# Reshaping a minibinder for HpxZ

The target is the oxalurate catabolism protein HpxZ, from Alphaproteobacteria.

Target sequence: MELNNPETLRQVEACSDLYERALAENDVQVLDDLFWNGPEVVRYGVGENLYGAEEIAAFRRSRKGGSPPRRNLRRTITAIGNESAVVSLEFQREGSDRIGRQMQTWIRTDNGWKILAAHVSLMAARPETERPAL

Starting minibinder: DIEAIVNYYMDKFEDAIGFDPEFFDAEVLKLLRKYRRKLRKILEKGKPEEAEELYEKYLRKYRRMRER

Co-folded model of the target and the binder:
């Protein structure tokens, strides 16, 4: 088992860049294409658990609005051999104090790299005892 | 800081509704923009005591939206 083979890192980084660009542009077709097109793929969002490509595609089609702009604060890519990788990303949306986290497992397929697992979460909101005052 | 209070309530609201930061429902996004706008306005008018009532009002609006 080899970690962080440079060629594999370059390939996964390019895919991660494509995902982030497609998200920023609300390019639904590209986003759907980057997910594994089988029953094995899983996405856990903040408010939903999606099992299989059909549920993920249906969920995304039901979302016709754009994405709020976000800054990517930190990205870590760990490649495992030449056929899988984990992309971990911290982000901050415009108008939010909360740090968001996205973790994706990518696999190499005959049709390019695809997301096999994804998890998106937001760090907890500020407790009421820390409510800012005017 | 008005923006700090706005962000506090927006974060609290998003947490309460399980808002997905990558996949937006257009109606939910519209609701969030309207809520943010109204919240900022009451704070700019010096009426911070109305913020909690506005929060509960918008939670009720969200819940009705989801029931349809």

Every structure and binding change here comes from a computational model, and none has been measured.

## 1. D11N

What is the verdict on D11N, in the binder's first helix?

Result: Beneficial for predicted binding.

The binder's Asp11 hydrogen-bonds to the target's Ser96 and Arg98, but it also puts a negative charge beside the target's Asp97. Asparagine is nearly the same shape and has no charge. It gives up the Ser96 bond and hydrogen-bonds to both Asp97 and Arg98, while the binder's Asn7 gains its own bond to Asp97. The likely benefit is that a repulsive neighbor becomes a partner. This variant becomes the parent sequence, the best design so far and the baseline for comparison.

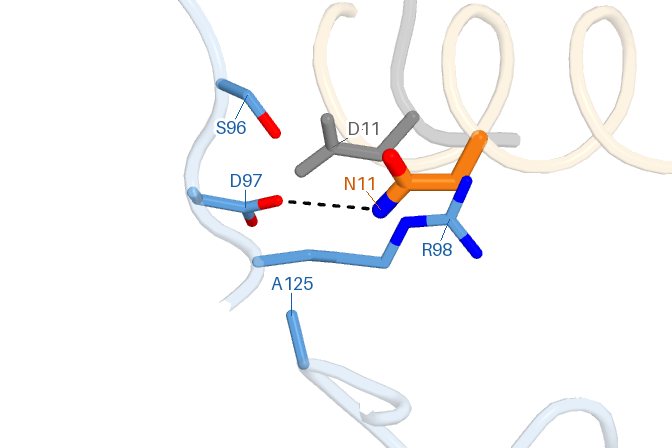
D11N beside target Ser96, Asp97 and Arg98, with the old side chain in gray, the new one in orange and target residues in blue. Dashes in these pictures mark polar contacts in a single prediction; the description keeps to bonds found in a majority of the models.

## 2. F23M and R33K

How would F23M, in the loop after the first helix, and R33K, in the second helix, change the binder's engagement with the target?

Result: They strengthen predicted engagement, and both join the parent sequence.

The binder's Phe23 lies against the target's Leu23, Arg43, Phe59, Arg60 and Arg63. The slimmer, more flexible Met23 keeps Arg43 and Phe59, and its neighbor Glu22 gains a hydrogen bond to the target's Gln102. Position 33 has no lasting target contact with either side chain. Methionine may let the loop settle better, but the replacements arrive together, so neither can claim the credit.

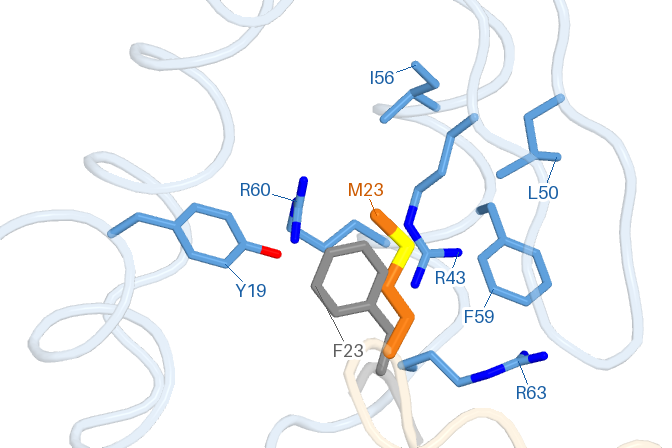
F23M among target Arg43, Phe59, Arg60 and Arg63.

## 3. Y8E and P21I

How would binding shift if the binder took on Y8E in the first helix and P21I in the loop?

Result: It is predicted to weaken sharply, so the parent sequence stays.

The ring of binder Tyr8 rests on Glu130, Arg131 and Pro132 in the target's tail. Glu8 has no stable hold there, and binder Ile5 loses Pro132 too. In the loop, Ile21 keeps proline's contacts with target Phe91 and Arg93 and reaches Ser67 and Arg70, but loses Val120. Binder Glu22 also loses its bond to target Gln102. Either site could account for the damage.

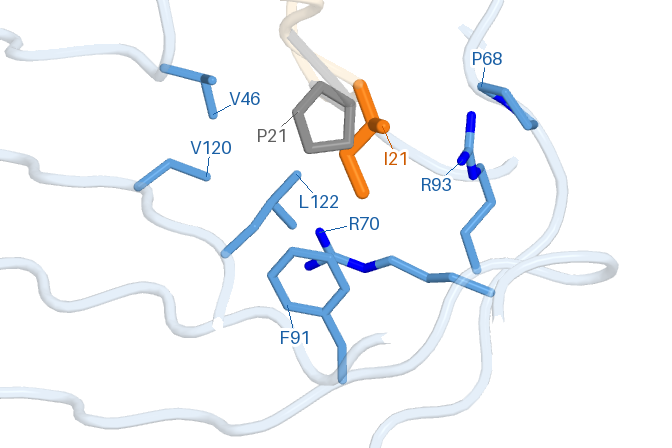
P21I with target Arg70, Phe91, Arg93 and Val120.

## 4. A26V

Would ordering A26V, early in the second helix, give me a better binder than I have now?

Result: No, the model expects a roughly equivalent one.

The binder's Ala26 only grazes the target's Lys64 and Gly65. The larger valine makes fuller contact with both, but a little extra surface against this glycine-rich loop appears to be worth little. The parent sequence keeps alanine.

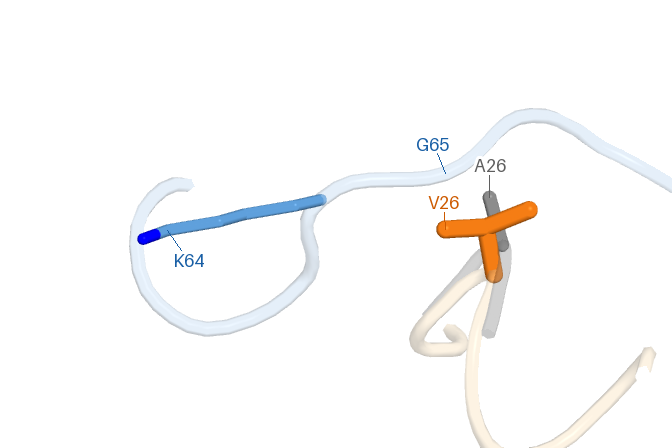
A26V next to target Lys64 and Gly65.

## 5. E14F

Briefly, what does E14F in the first helix do to binding?

Result: It severely impairs predicted binding and is dropped.

The binder's Glu14 forms salt bridges with the target's Arg93 and Arg98. Phenylalanine offers those arginines a bulky ring with no negative charge, which plausibly explains the decline. The model cannot place this variant reliably, so the contacts of Phe14 are unknown.

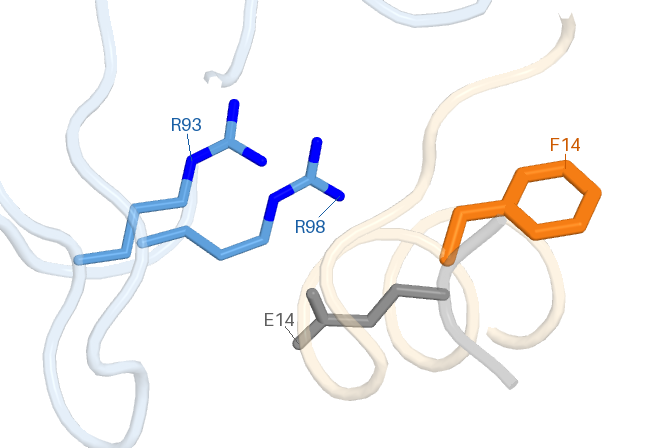
E14F with target Arg93 and Arg98.

## 6. N11W and F19Y

What is the verdict on N11W in the first helix together with F19Y in the loop?

Result: Highly detrimental in the prediction, and neither is kept.

Binder Trp11 still hydrogen-bonds to target Asp97 and spreads onto Ala124 and Ala125, but it lacks asparagine's hydrogen bond to Arg98. Binder Phe19 touches target Pro68 and Arg93, whereas Tyr19 retains only Arg93. The two effects cannot be separated, though tryptophan's wider footprint clearly does not rescue the pair.

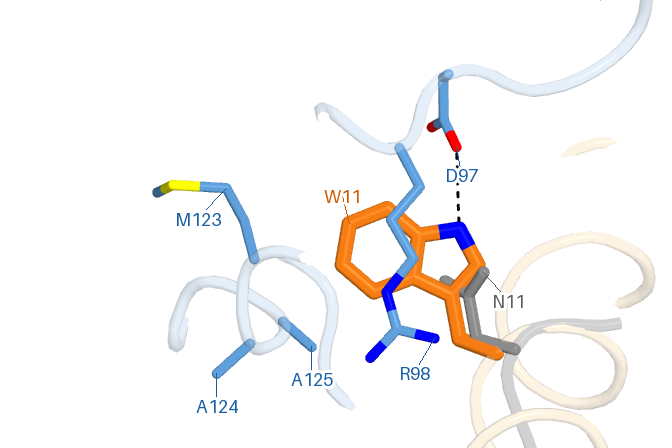
N11W near target Asp97, Arg98, Ala124 and Ala125.

## 7. E22A

How would the loop replacement E22A change engagement with the target?

Result: It weakens modelled engagement, so Glu22 stays.

The binder's Glu22 forms salt bridges with the target's Arg43 and Arg70, hydrogen-bonds to Tyr19 and Gln102, and fits against Leu23 and Val120. Alanine merely brushes Leu23 and Arg43, and binder Pro21 slips off target Val120 as well. A methyl group cannot stand in for a carboxylate among so many polar partners, which is the likely cost.

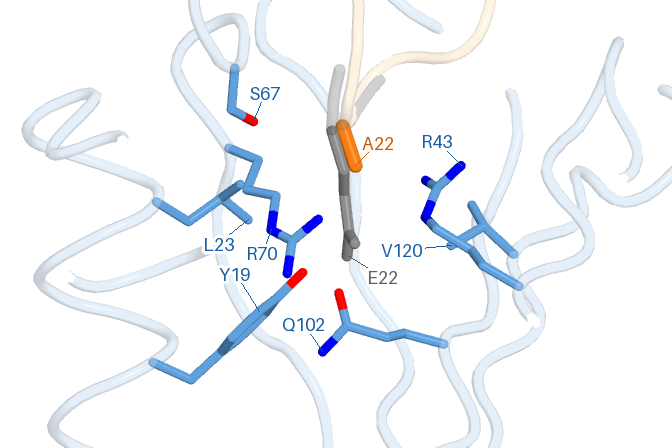
E22A surrounded by target Tyr19, Leu23, Arg43, Arg70 and Gln102.

## 8. P21Y

How would binding shift if the loop took on P21Y?

Result: It is expected to weaken greatly, and the variant is set aside.

Binder Pro21 nestles against the target's Phe91, Arg93 and Val120. Tyrosine keeps the first two, trades Val120 for Leu122 and adds a backbone hydrogen bond to Ser67. Meanwhile binder Glu22 loses its bond to target Gln102, just as in the variant containing P21I. Proline's compact ring restricts the backbone, so it may help to aim the glutamate next door.

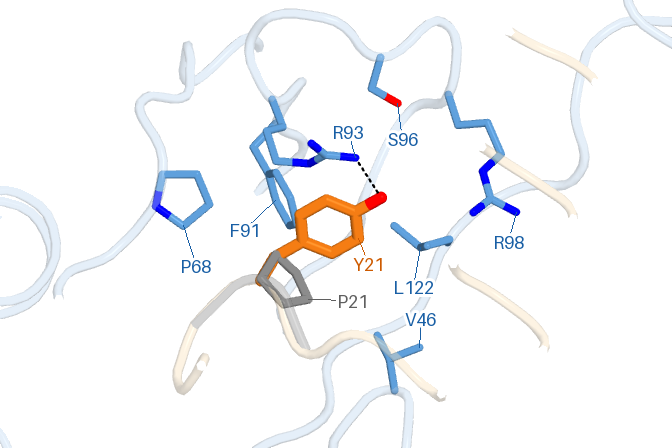
P21Y beside target Phe91, Arg93 and Leu122.

## 9. F19D and D20I

Would ordering the adjacent loop replacements F19D and D20I give me a better binder?

Result: No, a far worse one is predicted.

In the parent sequence, Phe19 leans on the target's Pro68 and Arg93, and Asp20 makes a salt bridge with the target's Arg43 despite sitting near its acidic Glu48. The variant reverses this order of nonpolar and acidic side chains, and the model finds no trustworthy arrangement for it. Losing the ring, the salt bridge or both could be responsible. Neither replacement is carried forward.

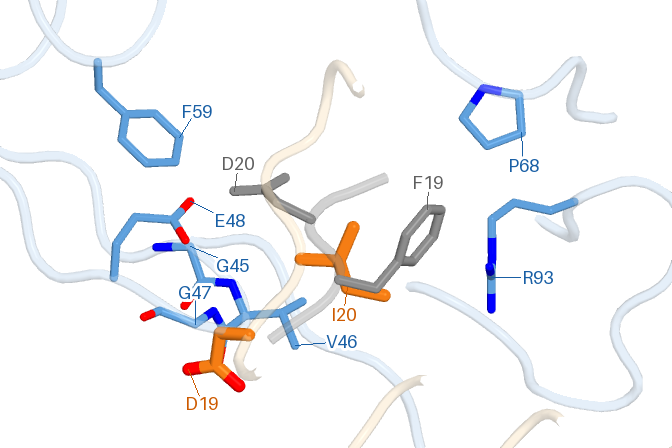
F19D and D20I laid onto the parent sequence's pose, near target Glu48, Pro68 and Arg93.

## 10. E14P

In short, what does E14P mean for binding?

Result: It badly impairs computed binding, so Glu14 remains.

The salt bridges to the target's Arg93 and Arg98 again lose their acidic partner, and again the variant's placement is uncertain. Proline may also distort the first helix, since it has no backbone NH to donate. But phenylalanine fares very poorly here too, so the missing charge is the simplest shared explanation.

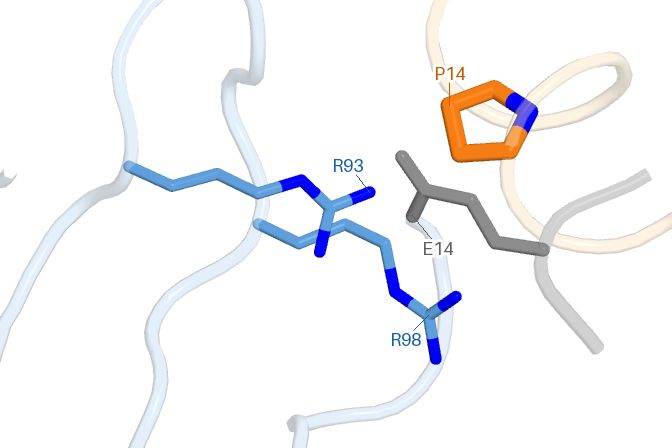
E14P with target Arg93 and Arg98.

## 11. N7R and N11R

What is the verdict on N7R and N11R, a turn apart on the first helix?

Result: Strongly detrimental to predicted binding, and both are discarded.

Binder Asn7 sits against target Asp97, while binder Asn11 hydrogen-bonds to Asp97 and Arg98. Arginines might seem natural partners for Asp97, but they also bring bulk and positive charge toward Arg98. Crowding or repulsion is plausible, although no dependable structure emerges to show it or to single out one replacement.

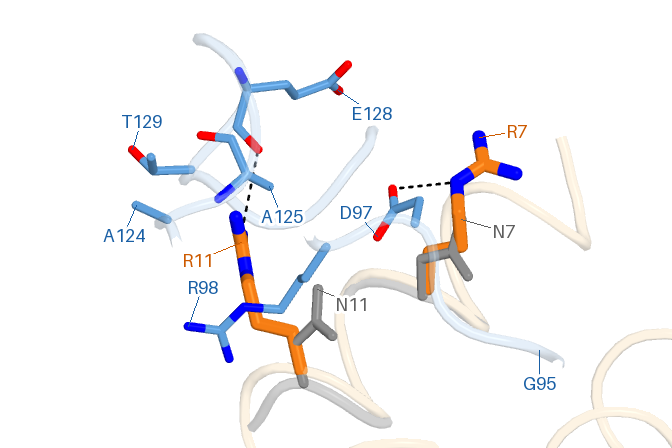
N7R and N11R near target Gly95, Asp97, Arg98 and Glu128.

## 12. Y8R and D20Y

How would Y8R in the first helix and D20Y in the loop change engagement?

Result: They weaken it greatly in the model, leaving the parent sequence unchanged.

This variant removes both the Tyr8 ring that lies along the target's Glu130, Arg131 and Pro132 and the Asp20 charge that pairs with the target's Arg43. Its predicted structure is too uncertain to read new contacts from. Binder positions 8 and 20 have each changed only alongside another position, so their individual importance is unresolved.

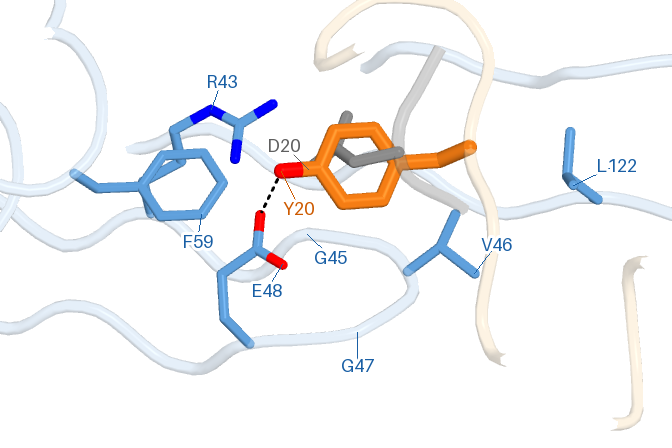
D20Y among target Arg43, Val46, Glu48 and Phe59.

## 13. N11K

How would binding shift if the binder took on N11K alone?

Result: It would likely weaken, according to the model, so Asn11 is retained.

Binder Lys11 touches the target's Arg98 and Ala124, but loses asparagine's hydrogen bonds to Asp97 and Arg98 and sets a positive charge beside Arg98. Binder Arg36 also loses its bond to the backbone of target Gly95. Taken with D11N, this suggests that either charge at position 11 meets a like-charged neighbor, whereas a neutral amide can bond to both.

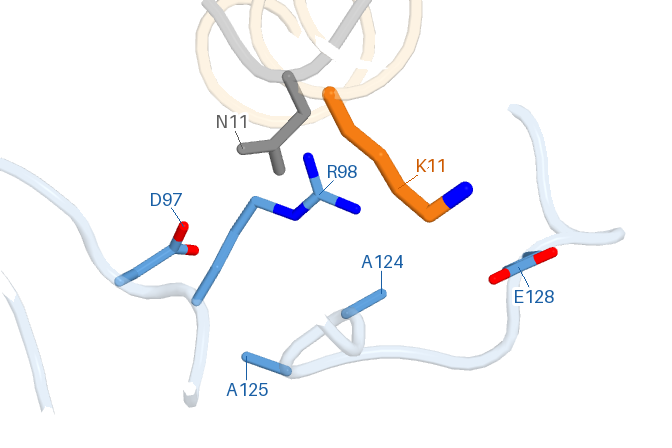
N11K beside target Asp97, Arg98 and Ala124.

## 14. F24T

Would ordering the loop replacement F24T give me a better binder than I have now?

Result: Yes, a much better one is predicted, and it becomes the parent sequence.

For all its size, binder Phe24 rests only on the target's Gly66 before this change. Thr24 fits against Gly65, Gly66 and Pro68, and both its backbone and its side chain hydrogen-bond to the backbones of those glycines. Binder Met23 also gains contact with target Arg63. Glycine leaves the main chain accessible, so a small residue with a hydroxyl probably suits this stretch far better than an aromatic ring.

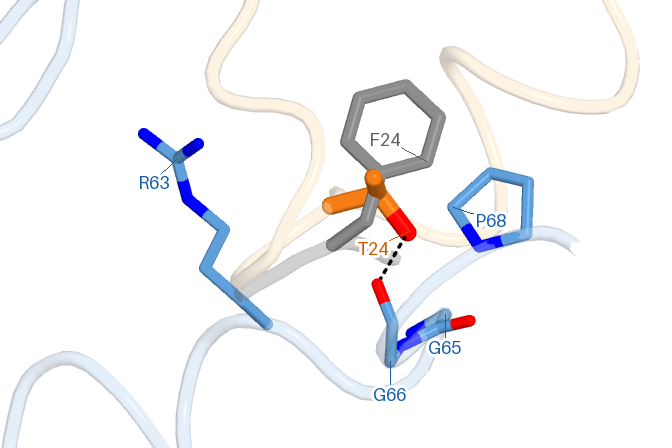
F24T alongside target Arg63, Gly65, Gly66 and Pro68.

## 15. L29W

Briefly, how does L29W in the second helix affect binding?

Result: It impairs predicted binding and is not kept.

Binder Leu29 lies against target Gly65, while tryptophan meets Pro68 instead. The binder picks up contacts elsewhere with target Gly95 and Leu134, but its Pro21 loses target Leu122 and its Glu22 loses target Gln102. The large ring may nudge the binding loop out of its best fit.

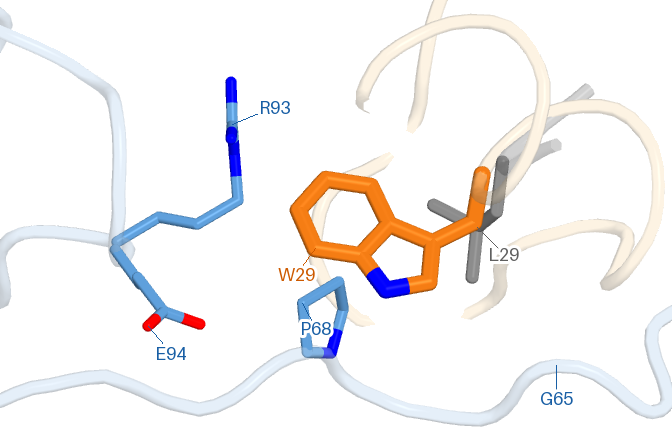
L29W with target Gly65, Pro68 and Arg93.

## 16. T24K

What is the verdict on T24K in the loop?

Result: Very detrimental to modelled binding, so Thr24 stays.

Binder Lys24 touches the target's Asn26, Gly65, Gly66 and Ser67, but exchanges threonine's hydrogen bonds to the glycines for a backbone bond to Lys64. Binder Asp25 gains a salt bridge with target Arg63, while binder Pro21 and Leu29 lose target Ser67 and Gly65, respectively. The new contacts apparently cannot replace the close pairing with the glycine backbone.

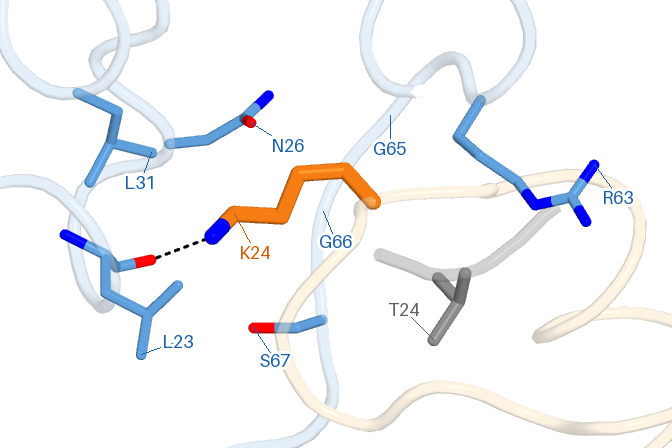
T24K near target Asn26, Gly65, Gly66 and Ser67.

## 17. E52F

How would E52F, in the third helix, change engagement with the target?

Result: It leaves predicted engagement about the same and is not adopted.

Binder Glu52 only skims the target's Arg131, and Phe52 finds no consistent partner, so this position seems peripheral. Binder Ile5 and Tyr8 lose some contact with the target's tail, and the contacts do not explain why that costs so little.

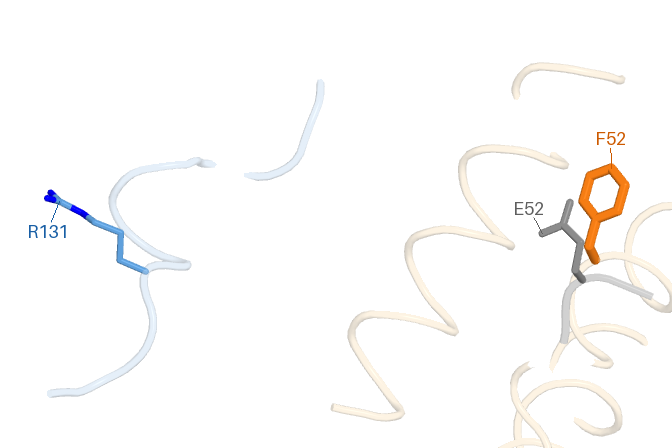
E52F near target Arg131.

## What HpxZ wants from a binder

The best design carries D11N, F23M, F24T and R33K. It is predicted to bind far better than the starting minibinder, and its interface is modelled with confidence.

Final sequence: DIEAIVNYYMNKFEDAIGFDPEMTDAEVLKLLKKYRRKLRKILEKGKPEEAEELYEKYLRKYRRMRER

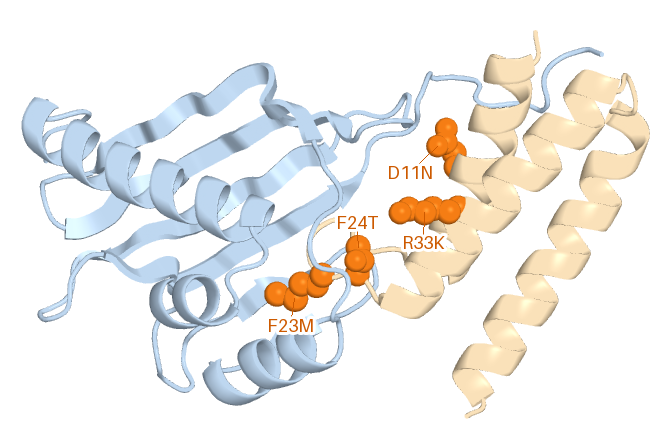
The whole final complex, with the target in pale blue, the binder in pale orange and the side chains that differ from the start as orange spheres.

The predictions favor an interface built around the binder's loop. They call for a compact proline at 21 against target Phe91 and Val120, a glutamate at 22 reaching target Arg43 and Arg70, and a small hydrogen-bonding threonine at 24 along target Gly65 and Gly66. The binder's Phe19, Asp20 and Met23 also look suitable, though their evidence comes only from paired replacements.

On the first helix, the predictions favor a neutral amide at 11 beside target Asp97 and Arg98, and a negative charge at 14 for target Arg93 and Arg98. Binder Tyr8 seems worth keeping against the target's tail, again on paired evidence.

They argue against a charge at binder position 11, against removing the acids at 14 and 22, and against bulkier side chains at 21, 24 and 29. Extra nonpolar surface at the fringe positions 26 and 52 brings no predicted gain.